The starting design was an 88-residue minibinder modelled against a secreted protein from Amycolatopsis, whose sequence here may represent a single domain.

Target: MTATAAIASGAALAFAGTASATTEGPQEPLTICAKGDYDTFAVFPDRGGLATANVEAGTCLPFEFGDSGAVEEIEVYGYVEPKGSAGAPTTFHVATGHWRASKGGTVNAFGTIEQNDATFPLL

Starting design: SLDPDRGLFTATYTDPDDPDKTKTETTFKYVFFPDPDRPTRQILATVNGVTLLVEVTEDDDGNLSATVKATKNGKEVDATATVTVLDN

The binder's third strand paired with a target strand, its Q42 and L44 making backbone hydrogen bonds to target A51 and A53. On its second strand, F28 rested against target A53 and K29 reached target N54 and E81. The following loop laid V31 and F33 across a largely aromatic patch formed by target F41, V43, Y77 and Y79. All structures and binding effects described here were computed, and none was tested by experiment.

Round 1 changed the binder's K to L at position 29 and N to V at position 88, for a large predicted loss. K29 had formed a salt bridge with target E81 and lain against N54, whereas the terminal N88 had only grazed the target. The variant could not be placed reliably. Removal of the lysine's charge seemed the likelier cause, although the mutations were not separated.

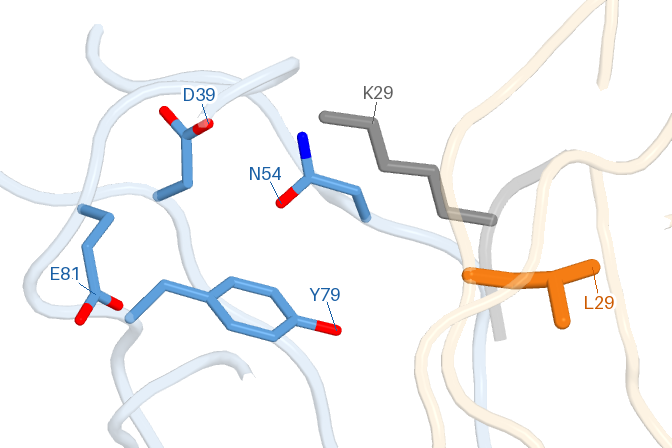
K to L at position 29, with the old side chain in gray, the new one in orange, and target D39, N54, Y79 and E81 in blue. In every panel, a dashed line is a polar contact in that particular model; a bond that most other predictions lack is treated as absent in the text.

Round 2 combined L to R at position 44 with N to T at position 73, and predicted binding was greatly reduced. Binder L44 had nestled among target L50, F63 and F65, while N73 had no lasting contact. No dependable pose emerged, plausibly because a charged arginine would be costly to bury among those hydrophobic side chains.

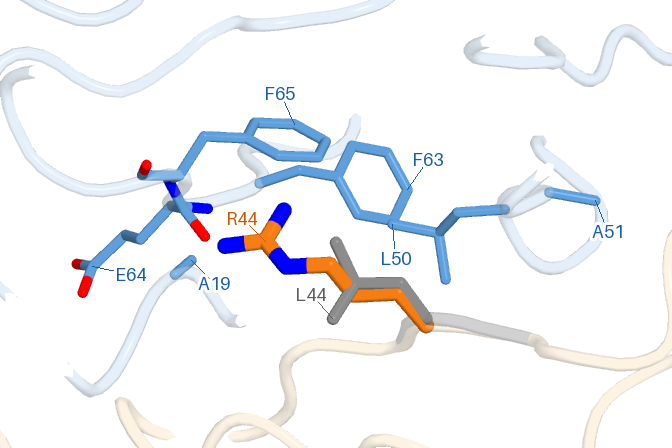
L to R at position 44, overlaid on the earlier pose beside target L50, F63 and F65.

In round 3, V to M at position 31 and F to M at position 33 gave a predicted gain. The pose shifted, with binder M31 keeping the valine's contacts to target F41 and Y79, and M33 keeping target V43 and Y77 but leaving F41. Flexible methionines may have fitted the aromatic patch more easily, though neither could be credited alone. This variant replaced the start as the parent, the best design so far and the base for further mutations.

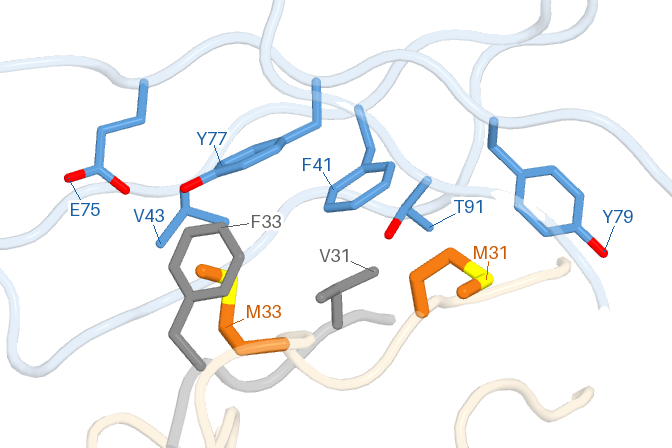
V to M at position 31 and F to M at position 33, with target F41, V43, Y77 and Y79.

Round 4 made one mutation, M to P at position 31, and came out ahead in the prediction. The proline stayed against target F41 but traded Y79 for A51. As the binder resettled, its F9 met target A53, and its K29 gained a salt bridge to target D39 and rearranged its hydrogen bond with N54. Proline restricts the backbone and may have held the loop in a shape that favored these contacts. The parent now carried P31 and M33.

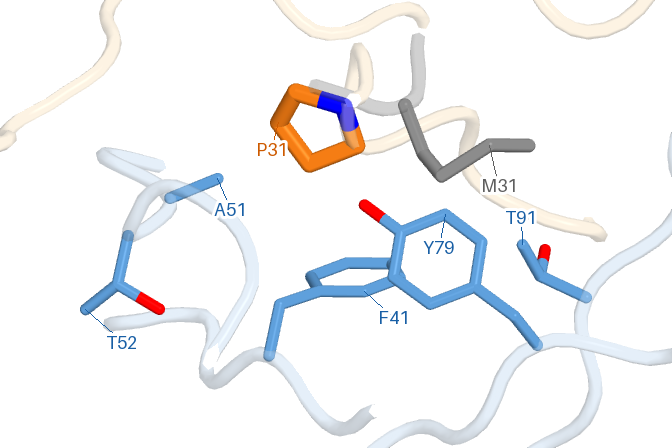
M to P at position 31, with target F41, A51, T52 and Y79.

Round 5 tried I to V at position 43, and predicted binding was essentially unchanged. Either side chain lay against target A53, suggesting that isoleucine's extra carbon mattered little. A shift in pose added a backbone hydrogen bond between binder K29 and target Y79 and brought binder L86 to target A88, without evident benefit. The parent kept I43.

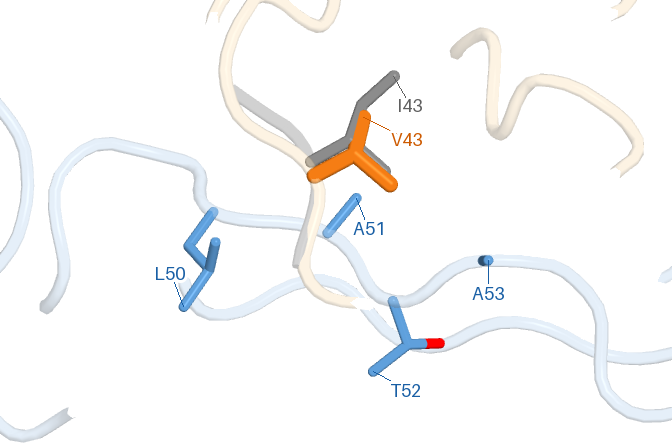
I to V at position 43, alongside target L50, A51, T52 and A53.

Round 6 paired F to Y at position 28 with L to K at position 44 and was far inferior by the score. Binder F28 had contacted target A53, and L44 the hydrophobic group of target L50, F63 and F65. The variant had no trustworthy placement. As in round 2, a charge at position 44 was the natural suspect, but the tyrosine's hydroxyl could also have contributed.

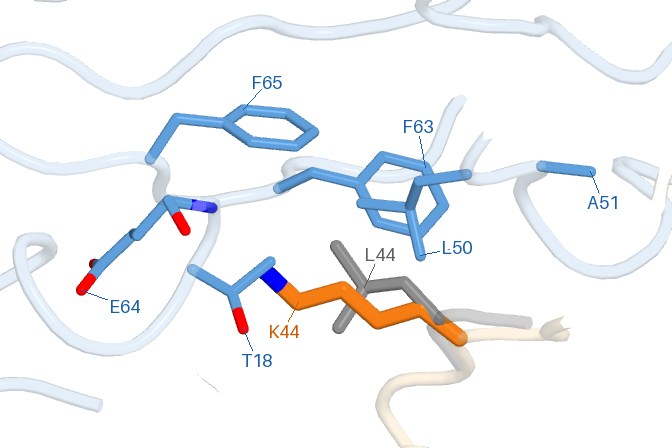
L to K at position 44, superimposed on the parent's pose near target L50, F63 and F65.

In round 7, I to L at position 43 and L to R at position 44 had a strongly negative predicted effect. Both positions lay on the binder strand that paired with target A51 and A53, and the variant's position on the target was unresolved. Three different companion mutations had now accompanied a positive charge at position 44 with the same result, supporting the inference that this site needed a nonpolar side chain.

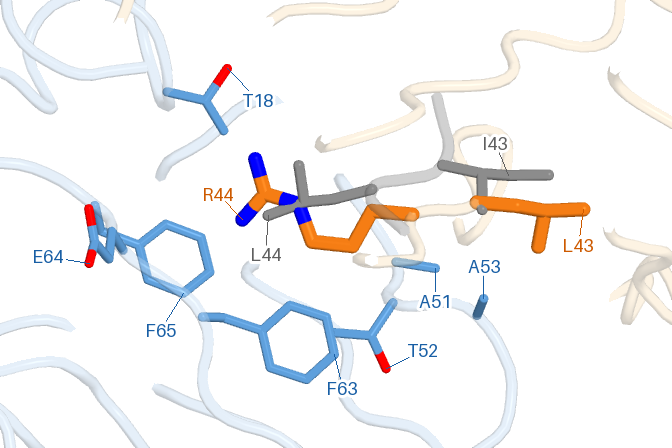
I to L at position 43 and L to R at position 44, laid onto the parent's pose by target A51, A53, F63 and F65.

Round 8 introduced P to R at position 31 and A to V at position 45, and fell far behind in the prediction. The arginine lay against target Y79 instead of F41 and A51, while the valine made fuller contact with target A53. The binder moved, its K29 losing the links to target D39 and N54 and its Y30 losing a backbone hydrogen bond to target Y79. Removing the proline may have loosened the loop, though added bulk at position 45 could also have displaced it.

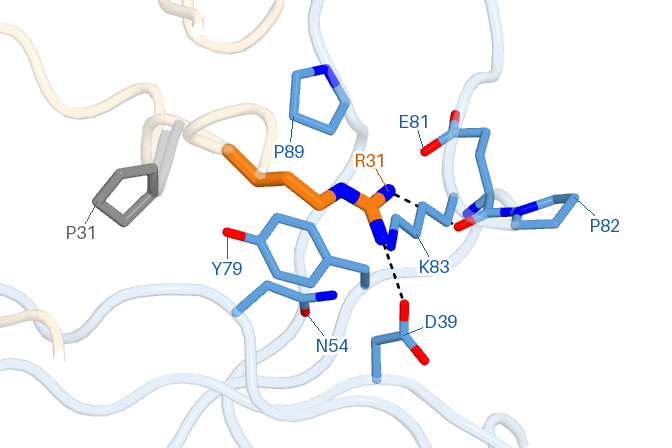
P to R at position 31, with target D39, N54, Y79 and E81.

Round 9 changed D to S at position 5 and F to Y at position 9, and predicted binding was sharply reduced. Binder D5 had rested on target A88, which the serine only brushed, and Y9 did not keep the phenylalanine's contact with target A53. Binder T40 gained a hydrogen bond to the backbone of target G49, but K29 and Y30 lost the same links as in round 8. A hydroxyl may have suited the nonpolar contact at position 9 poorly, although that mutation was not tried alone.

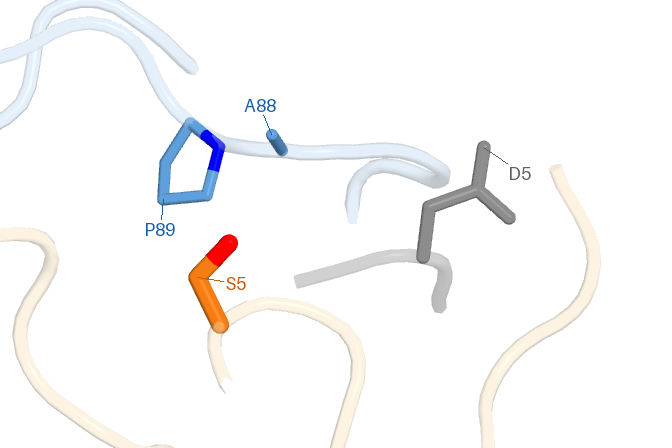
D to S at position 5 near target A88 and P89, with the parent laid onto the new pose.

Round 10 tested Y to Q at position 30 alone, and the predicted loss was large. Binder Y30 had bonded to target Y79 through its backbone, which glutamine could in principle also do, yet no reliable pose was found. That contact did not explain the result; the aromatic ring may have supported the loop's own shape.

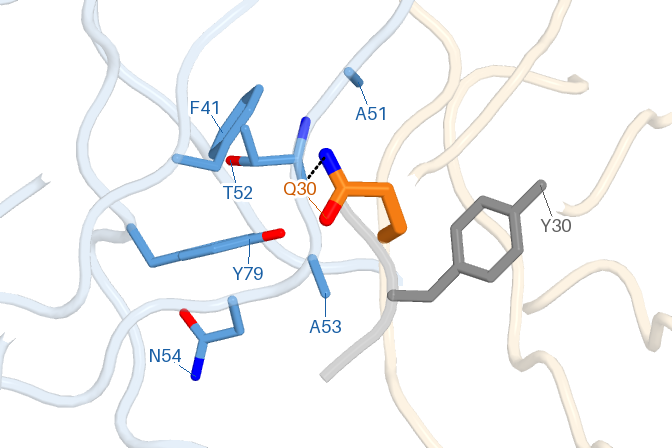
Y to Q at position 30, with target F41, A53, N54 and Y79.

Round 11, with L to K at position 53 and G to L at position 74, was markedly inferior by the score. Binder position 53 gave up a marginal contact with target L50, and L74 found target Q27. In the altered pose, binder K29 engaged target E81, P82 and K83, but binder F9, F32 and M33 lost their respective interactions with target A53, T91 and Y77. The new contacts apparently did not make up for those lost.

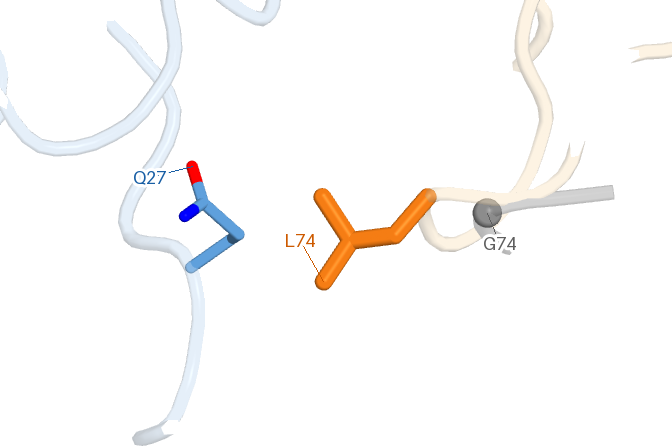
G to L at position 74 beside target Q27, with the parent overlaid on the new pose.

In round 12, M to Y at position 33 and K to L at position 69 reduced predicted binding. The tyrosine retained target V43 but lost Y77, and neighboring binder P34 came away from target T91. Binder L69 did acquire a contact with target F15. A rigid, hydroxyl-bearing ring may have fitted position 33 less well than methionine, though the paired mutation left this uncertain.

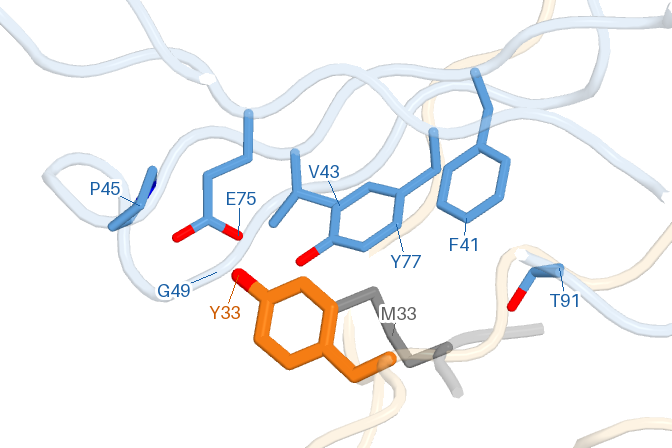
M to Y at position 33, with target F41, V43, Y77 and T91.

Round 13 brought P to V at position 31 and L to T at position 53, and the predicted effect was strongly negative. Valine contacted target F41 and Y79, as it had at the start, and threonine reached target I7. The binder loop lost backbone hydrogen bonds from Y30 to target Y79 and from F32 to target T91, along with P34's contact with target Y77. Losses clustered around position 31 were consistent with proline organizing this loop.

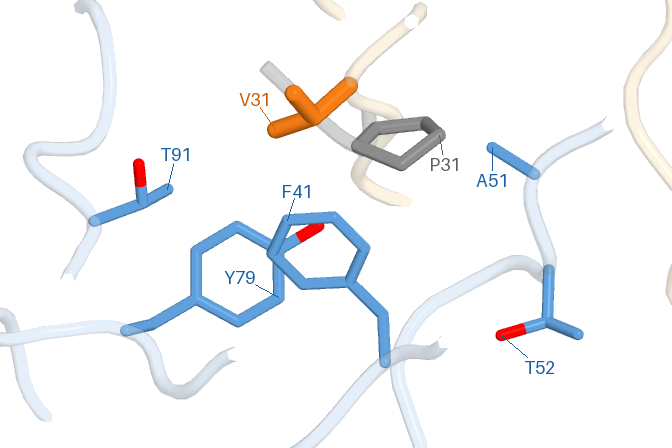
P to V at position 31, with target F41, A51, Y79 and T91.

Round 14 joined I to V at position 43 with E to P at position 55, producing a large predicted loss. The complex could not be modelled with confidence. Since the valine alone had been neutral in this parent, suspicion fell on the proline, even though binder E55 had no consistent target contact. Proline lacks the amide hydrogen used in strand pairing and may have disrupted the binder's fourth strand.

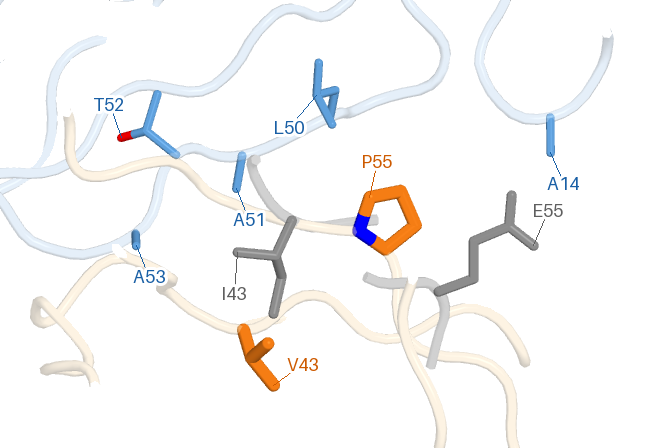
I to V at position 43 and E to P at position 55, placed on the parent's pose with target A14, L50, A51 and A53.

In round 15, D to L at position 5 and M to L at position 33 improved predicted binding. Binder L33 contacted target F41 and Y77, where methionine had contacted V43 and Y77. Binder L5 left target A88, and binder L86 met that residue as the pose adjusted. A branched aliphatic side chain against two aromatic rings offered a plausible explanation, but the credit could not be divided. Both leucines joined P31 in the new parent.

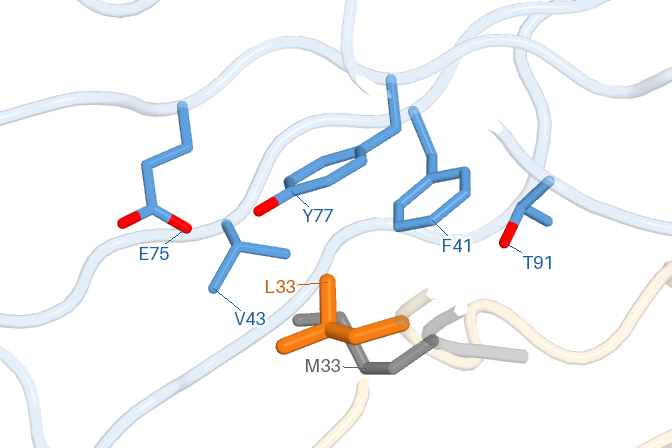
M to L at position 33, with target F41, V43 and Y77.

Round 16 tried P to M at position 31 with V to I at position 77 and came out far behind in the prediction. Proline had touched target F41, A51 and T52, whereas methionine touched F41 and Y79; binder position 77 stayed out of the interface. Binder R6 regained a salt bridge to target E81, but F9 left target A53, and K29 lost target D39 and reverted to its earlier bond with N54. This largely reversed round 4, again implicating the proline.

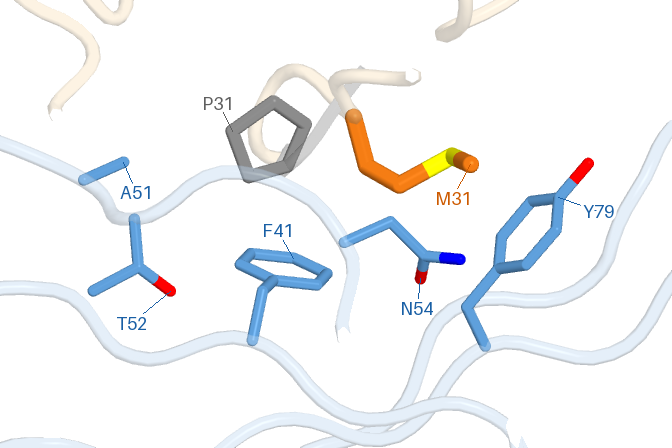
P to M at position 31, with target F41, A51, T52 and Y79.

Round 17 combined P to M at position 31 with E to R at position 58, and predicted binding was greatly reduced. Neither new side chain held a stable contact with the target. Binder R6 again paired with target E81, while K29 lost its interactions with target D39, N54 and Y79. The missing proline probably mattered here too, although reversing the charge at position 58 may have influenced the pose.

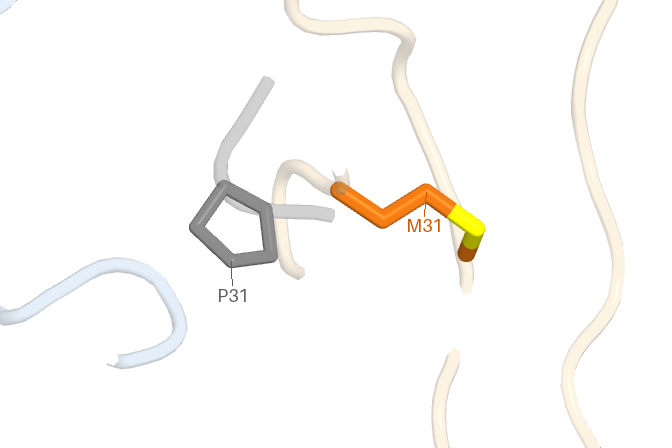
P to M at position 31, with the parent superimposed on the new pose.

The best design overall came from round 15. It carried D to L at position 5, V to P at position 31 and F to L at position 33, was far superior to the start by the score, and had a confidently predicted interface.

Final design: SLDPLRGLFTATYTDPDDPDKTKTETTFKYPFLPDPDRPTRQILATVNGVTLLVEVTEDDDGNLSATVKATKNGKEVDATATVTVLDN

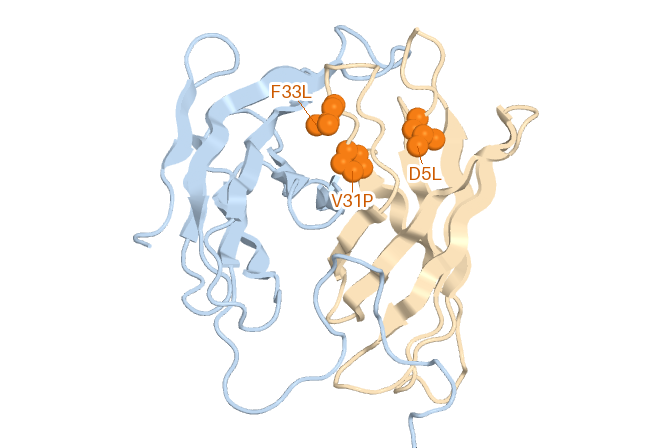
The whole final complex, with the target in pale blue, the binder in pale orange and side chains that differ from the start as orange spheres.

The predictions favored a binder that held this target with both a strand and a loop. On the strand, binder Q42 and L44 supplied backbone pairing to target A51 and A53, with the nonpolar L44 set against target L50, F63 and F65; position 43 accepted isoleucine or valine. In the loop, the best-supported preference was proline at position 31, against target F41, A51 and T52, with tyrosine retained at position 30. Position 33 appeared to suit an aliphatic side chain facing target F41 and Y77, though it was only ever changed alongside another position. Just before the loop, a lysine at position 29 complemented target D39 and E81, while binder F9 and F28 covered target A53. The predictions disfavored variants that put a positive charge at position 44, replaced K29, Y30 or P31, or placed proline in the fourth strand, and, on less direct evidence, those with tyrosine at position 9 or 33 or a polar side chain in place of binder L53.